Interviewer: What surface of the target does the binder cover?

Designer: On this bacterial tail fiber protein, it covers a largely hydrophobic patch of helices, strands and loops, mostly using the second of its own three helices. The structures and binding effects here are computed predictions, not experimental measurements.

Interviewer: The target is: MGAMGFRNGFSEVARAAGRFTAVLRDKDGNEISRREFPNLVTTQGKNDALDKYLSGSAYTAAFYVGLISSASYGAGPVAGDTAASHAGWLEAGATNAPTYSGARKTAAWSAAASGSKSLSAGAVFTFTGSGTVKGCFLTTASAVDATSGILYSAGLFTGGDQPVVSTNTLTVTYTASL

The starting 74-residue minibinder is: SQLEEFEENFEPPELFLYQFFLQELEEFIEKLYEEGNFTEEDEERIVEEGMEKMKEFLKELRRRHEEIMAKLAQ

This is the structural model for those sequences.
């Protein structure tokens, strides 16, 4: 029973390579919850990255953070998902609850430090309606519910789904480490 | 060193390629455990070698991209 392998060593390394942090606050700024969770990189994201590098294209300038709704939730995120087709989950924000103000949130990167690269500022979602969020994703198109662009990654909250109400704010950050 | 400079200046596509590689390696190692005769020591070795090779691959990919961009600027 030397089951100290994959789950104890490499799984921790893999989960550390890309991690979201989500902090939910009430209308007065009091912290309601704080979560740290890994992401799943999609095949679409991998292929886009290779195409950018091997085709000599300028690197895609912008990434955006969106939220995963509990509405009609199925099998959840899988590596084969794309921006145009992700049958296991729906995006929150406009069509599906909870709604939030504005478009998907810009993911602006800080310079790398000590082998890590993070968002320079958190992506802040201000909810305008109640609902339940299951996680978040990174993509390259800005409009909520857009089917254009490249879905790069998605992650689900550890510890269960997060109910929210109007006026709550969710601050999402992301750190990638080599 | 060149590897340290690579790790301090990487771009998001390199991060996602690295993460995808780790996802694939995780699946591969899981299959090796299922097949038997695979130890924690074997995992440690494969992980160390695989991660180093992947970082070398990303460094080479960046170098090639820079060459292509330089040629396009001519």
């Amino acid at each position: 029973m030397g089951a100290m392998g994959f789950r104890n060593g490499f799984s921790e390394v893999a989960r550390a390579a890309g991690r979201f942090t989500a902090v939910l606050r009430d209308k007065d700024g009091n912290e309601i919850s704080r979560r740290e969770f890994p992401n799943l990189v999609t095949t679409q994201g991998k292929n886009d990255a290779l195409d950018k590098y091997l085709s000599g294209s300028a690197y895609t300038a912008a990434f955006y953070v969106g939220l995963i709704s509990s509405a009609s939730y199925g099998a959840g995120p899988v590596a084969g998902d794309t921006a145009a087709s992700h049958a296991g989950w729906l995006e929150a924000g406009a069509t599906n609850a909870p709604t939030y103000s504005g478009a998907r949130k810009t993911a602006a990167w800080s310079a790398a430090a000590s082998g890590s690269k993070s968002l320079s500022a958190g992506a802040v979602f201000t909810f305008t309606g109640s609902g339940t969020v299951k996680g978040c994703f990174l993509t390259t198109a800005s409009a909520v519910d857009a089917t254009s662009g490249i879905l790069y990654s998605a992650g689900l909250f550890t510890g269960g789904d997060q109910p929210v109400v109007s006026t709550n704010t969710l601050t999402v950050t992301y750190t990638a480490s080599l | 060193s060149q590897l340290e400079e690579f790790e301090e200046n990487f771009e998001p596509p390199e991060l996602f390629l690295y993460q995808f590689f780790l996802q694939e390696l995780e699946e591969f190692i899981e299959k090796l455990y299922e097949e038997g005769n695979f130890t924690e020591e074997d995992e440690e070795r494969i992980v160390e070698e695989g991660m180093e090779k992947m970082k070398e691959f990303l460094k080479e990919l960046r170098r090639r991209h820079e060459e292509i961009m330089a040629k396009l600027a001519q």

That is the reference until a step improves on it, and every mutation is in the binder. True or false: F20->Y would cost some binding.

Designer: False; predicted binding rises, and Y20 joins the reference. Both rings lie against target V41, T42, T43 and K46, so the hydroxyl may suit this partly polar patch.

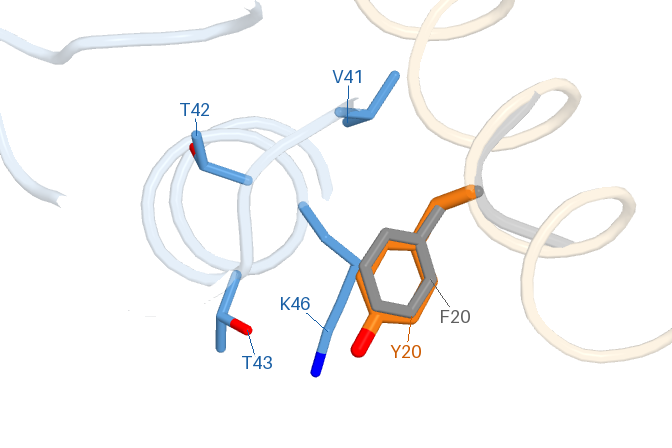
F20->Y, with the old side chain gray, the new one orange, and target V41, T42, T43 and K46 blue. Each close-up shows one of several predicted models, with close polar atoms joined by dashes; the description keeps to bonds found in a majority of the models.

Interviewer: Assume F10->P is introduced. Is binding predicted to drop?

Designer: No, it's predicted to rise sharply, and P10 is kept. This loop position retains target G115 and L178 but loses S116 and K117, while binder E8 gains a backbone hydrogen bond to target G115. Proline probably steadies a favorable turn.

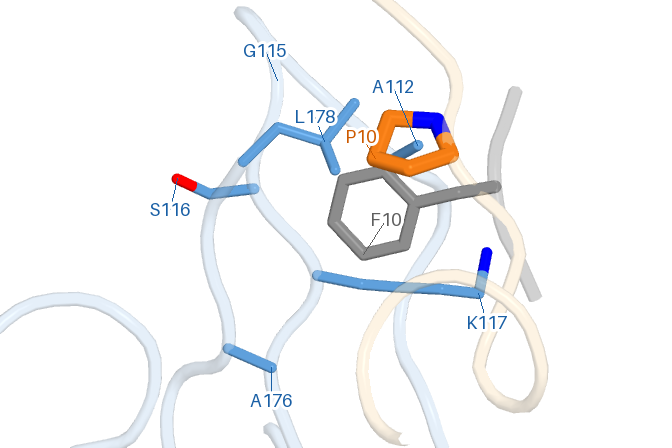
F10->P beside target G115, S116, K117 and L178.

Interviewer: Could E43->M boost binding?

Designer: No, predicted binding stays about level, so the reference stands. In helix 3, glutamate rests against target F6 and R7; methionine only grazes that F6, though new contacts nearby may compensate.

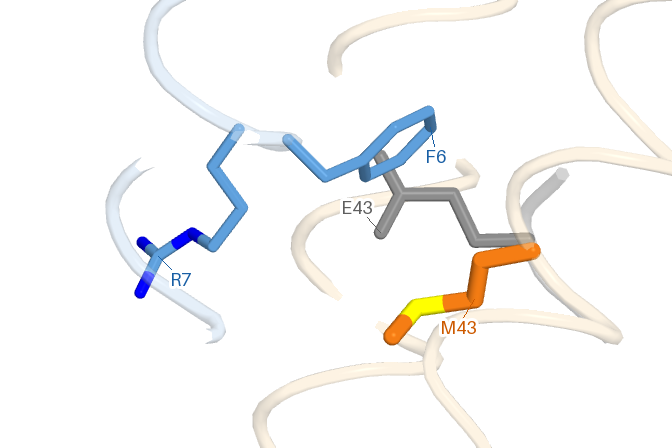
E43->M beside target F6 and R7.

Interviewer: True or false: E11->Q + E30->G would cost binding.

Designer: True, the predicted loss is large, with no reliable placement of the binder. E11 in the binder's loop only brushes target Y53 and K117, and binder E30 brushes target R7, so contacts explain little. Glycine might loosen helix 2, but neither mutation is isolated.

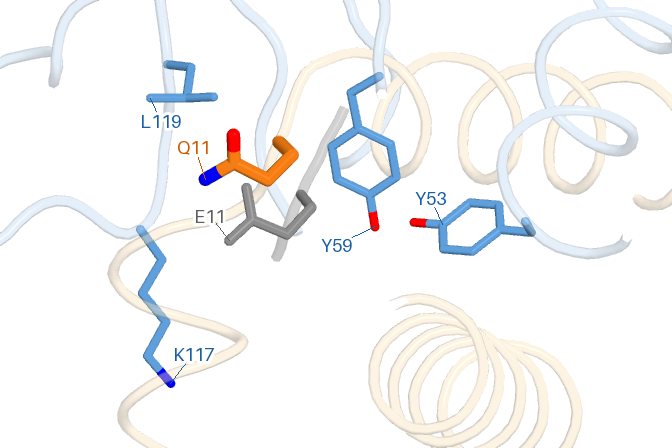
E11->Q near target Y53, Y59 and K117.

Interviewer: With Q19->N + V47->L, is binding predicted to drop?

Designer: Yes, steeply, and the modelled complex becomes uncertain. Binder Q19 hydrogen-bonds to target N39, Y174 and the A17 backbone; binder V47 meets target F10. Shorter asparagine may miss those partners, or leucine may crowd its site.

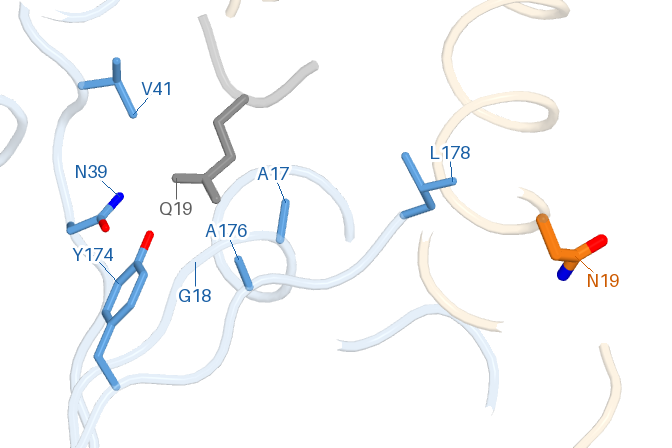
Q19->N, laid onto the reference pose, near target A17, N39 and Y174.

Interviewer: Could P12->L + E44->D boost binding?

Designer: Yes, predicted binding improves, and both enter the reference. Leucine keeps proline's contacts with target Y59, W109 and K117, while position 44 trades contact with target F6 for a salt bridge to target R7, which binder E40 now also pairs with. Fuller packing or charge pairing could be responsible.

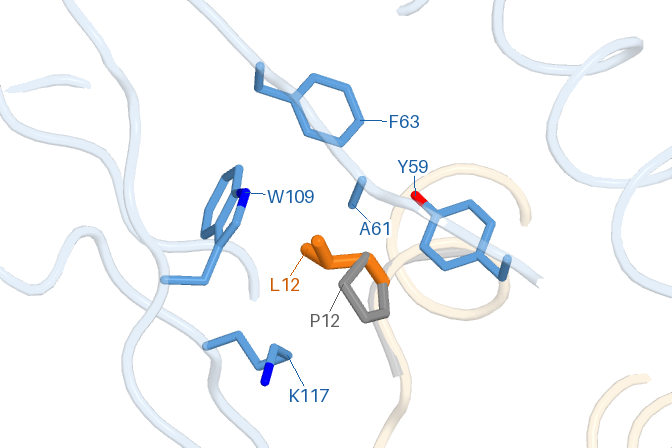
P12->L beside target Y59, W109 and K117.

Interviewer: True or false: L72->K would cost binding.

Designer: True, much predicted binding is lost. Leucine, near the end of helix 3, rests on target G56; lysine finds no lasting partner. Distant helix 1 also leaves target L178 and G115, suggesting a wider rearrangement.

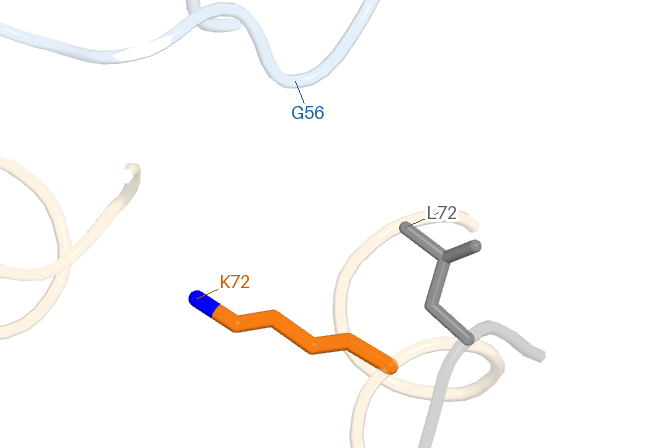
L72->K near target G56.

Interviewer: Assume E30->D + L72->K instead. Is a drop predicted?

Designer: Yes, though a smaller one than for L72->K alone. Position 30 exchanges contact with target F6 for a salt bridge to target R7, and the lysine now hydrogen-bonds to the target G56 backbone. Aspartate may partly offset lysine's cost.

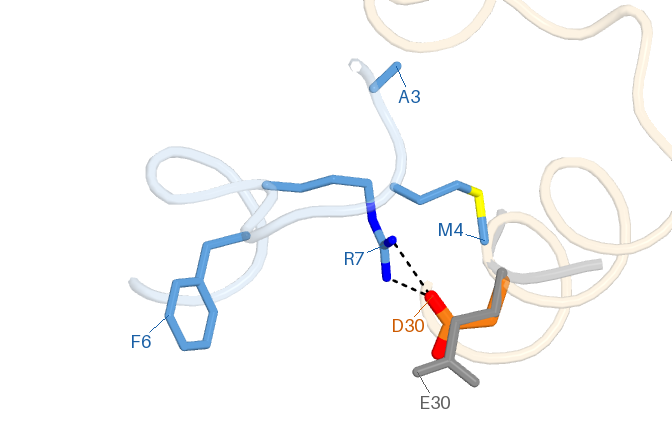
E30->D beside target F6 and R7.

Interviewer: Could P10->F boost binding?

Designer: No, predicted binding falls sharply. Phenylalanine still meets target L178, but the backbone bond from binder E8 to target G115 disappears. This reversal supports the idea that proline organizes the loop.

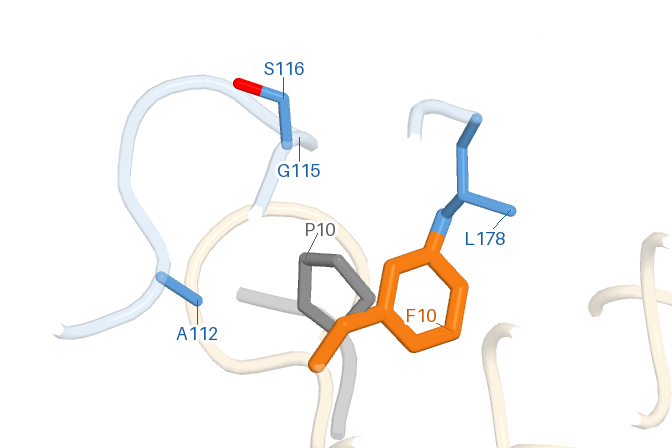
P10->F near target G115 and L178.

Interviewer: True or false: Y33->I would cost binding.

Designer: True, a large loss is predicted, with no dependable bound structure. The tyrosine, in helix 2, hardly reaches target G5, so its contacts don't explain this.

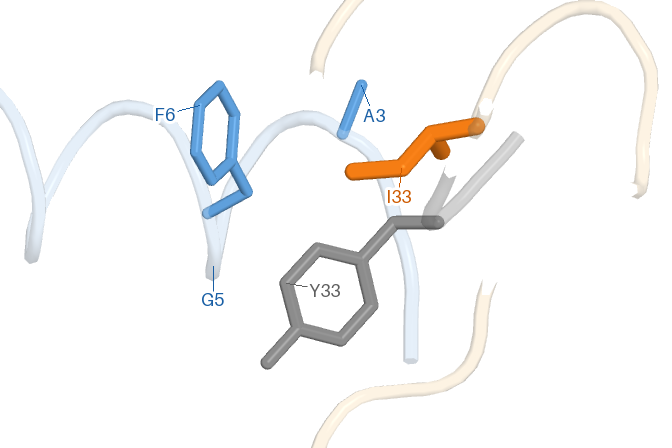
Y33->I near target A3, G5 and F6.

Interviewer: Assume F6->M is introduced. Is binding predicted to drop?

Designer: No, it's predicted to stay about level, and the reference is unchanged. Phenylalanine in helix 1 leans on target L178 while methionine only skims it, suggesting that this contact contributes little.

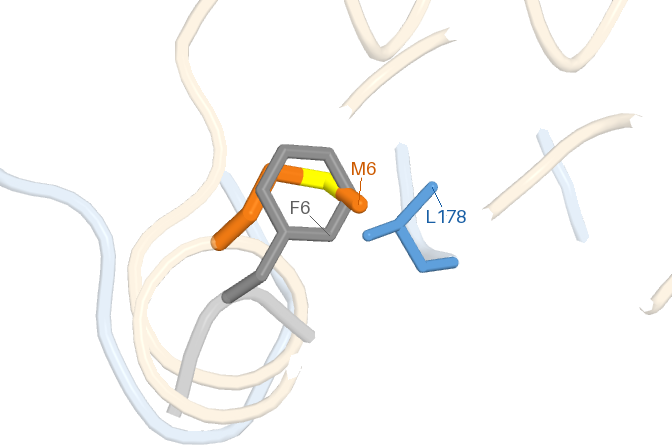
F6->M beside target L178.

Interviewer: Could H65->V strengthen binding?

Designer: No, modelled binding is much weaker. Valine in helix 3 touches target Y53 and L54 but cannot make histidine's hydrogen bond to that tyrosine's backbone. It also suits helices less well, which may add to the loss.

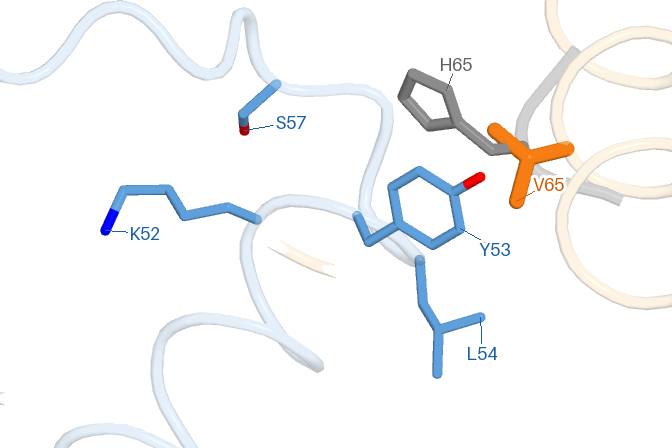
H65->V beside target Y53 and L54.

Interviewer: True or false: L15->E + R62->I would cost binding.

Designer: True, predicted binding falls greatly, and the binder's position becomes unclear. Binder L15 nestles among target K117, A176, S177 and L178, whereas binder R62 scarcely meets target Y53. Burying a charge at 15 is the likelier cause, though the pair leaves that unresolved.

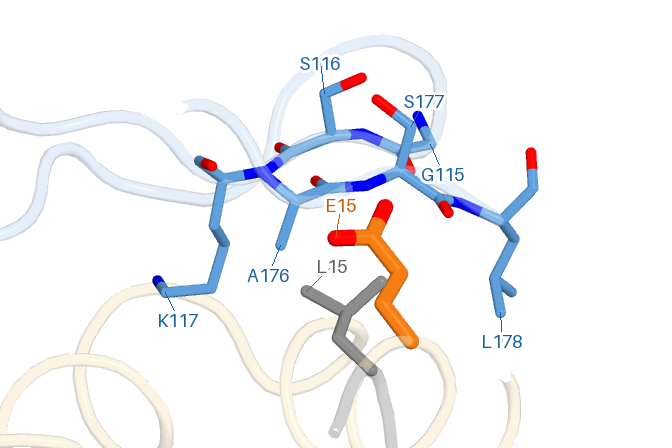
L15->E, laid onto the reference pose, near target K117, A176, S177 and L178.

Interviewer: With Y18->H, is binding predicted to drop?

Designer: Yes, a steep drop is predicted. Tyrosine in helix 2 spans target A17 and L178. Histidine gains a hydrogen bond to the target S177 backbone but loses A17, and helix 1 changes partners. The larger ring may hold this region in place.

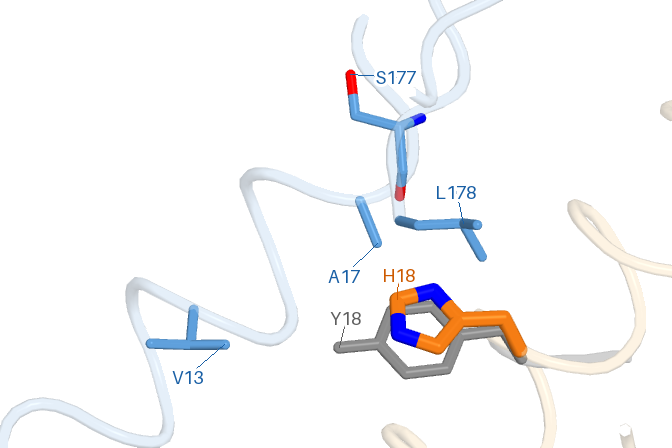
Y18->H beside target A17, S177 and L178.

Interviewer: Could F6->H + L25->D boost binding?

Designer: No, predicted binding is far weaker, with no trustworthy pose. Binder F6 contacts target L178, and binder L25 contacts target F10. Since position 6 tolerates methionine, I suspect the charge placed against that target ring, but histidine isn't cleared.

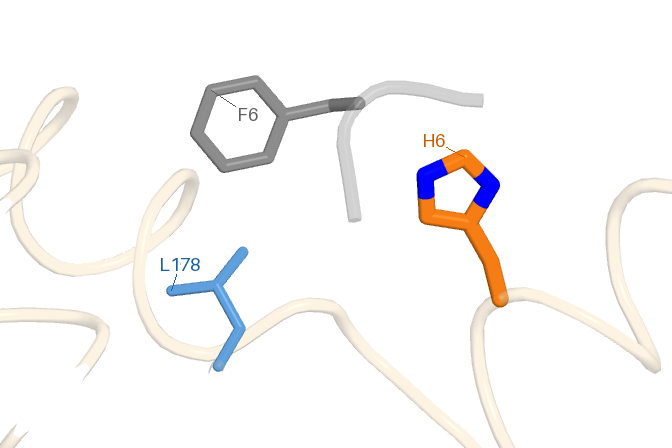
F6->H, laid onto the reference pose, near target L178.

Interviewer: True or false: P13->A would cost binding.

Designer: True, the computed loss is large. Proline, early in helix 2, fits against target A49, Y53 and Y59. With alanine, both this position and binder L12 lose target Y59, so the ring probably supplies shape as well as packing.

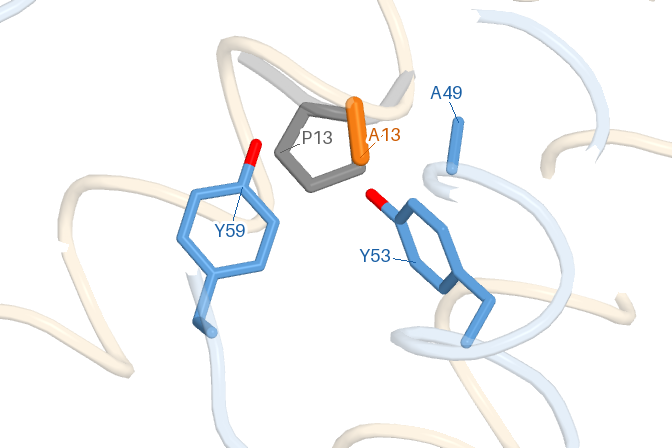
P13->A beside target A49, Y53 and Y59.

Interviewer: Assume M69->T is introduced. Is binding predicted to drop?

Designer: No, it's predicted to stay about level; the reference keeps methionine. Threonine makes fainter contact with target G56, but binder I68 picks up that glycine, perhaps compensating.

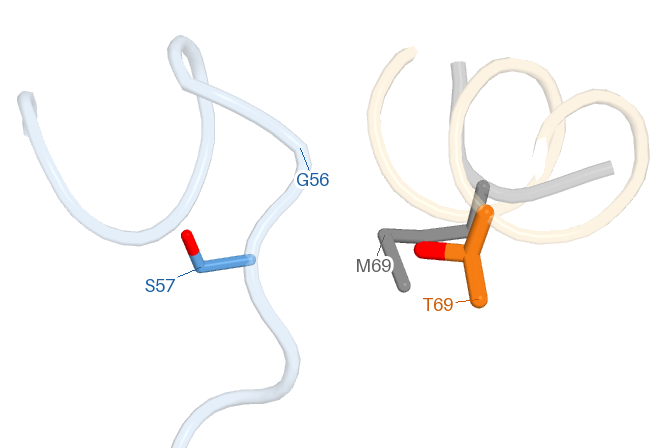
M69->T near target G56 and S57.

Interviewer: Could Y33->W boost binding?

Designer: No, predicted binding is about the same, so tyrosine stays. Tryptophan has no stable target contact, where tyrosine grazes target G5. Given isoleucine's result, an aromatic ring here may support the binder's own fold.

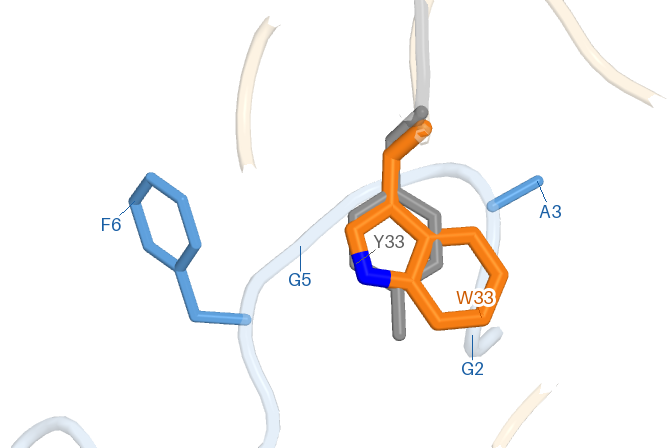
Y33->W near target A3, G5 and F6.

Interviewer: Which design comes out best?

Designer: The one carrying F10->P + P12->L + F20->Y + E44->D, predicted to bind far better than the start, with a confidently modelled interface: SQLEEFEENPELPELFLYQYFLQELEEFIEKLYEEGNFTEEDEDRIVEEGMEKMKEFLKELRRRHEEIMAKLAQ

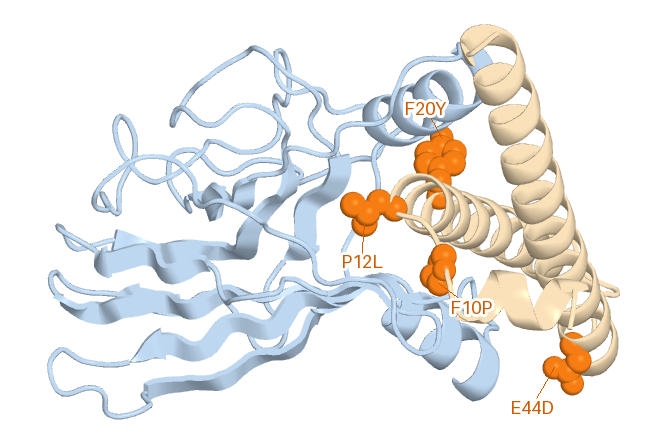
The whole final complex, target pale blue and binder pale orange, with side chains that differ from the start as orange spheres.

Interviewer: What does this target want from a binder?

Designer: The predictions favor proline at binder position 10, leading into a largely hydrophobic face of helix 2. That face carries proline at 13, a large ring at 18 and tyrosine at 20, which hydrogen-bonds to target T43 in the final model. Paired mutations suggest, less firmly, leucines at 12, 15 and 25, glutamine at 19, and acidic side chains near target R7. Helix 3 does better with hydrogen-bonding histidine at 65 and leucine at 72.

They disfavor shrinking binder residues 13 or 18, placing beta-branched side chains at 33 or 65, and, probably, putting charges on the nonpolar contacts at 15, 25 or 72. Positions 6, 43 and 69 each tolerate a substitution, without predicted gain.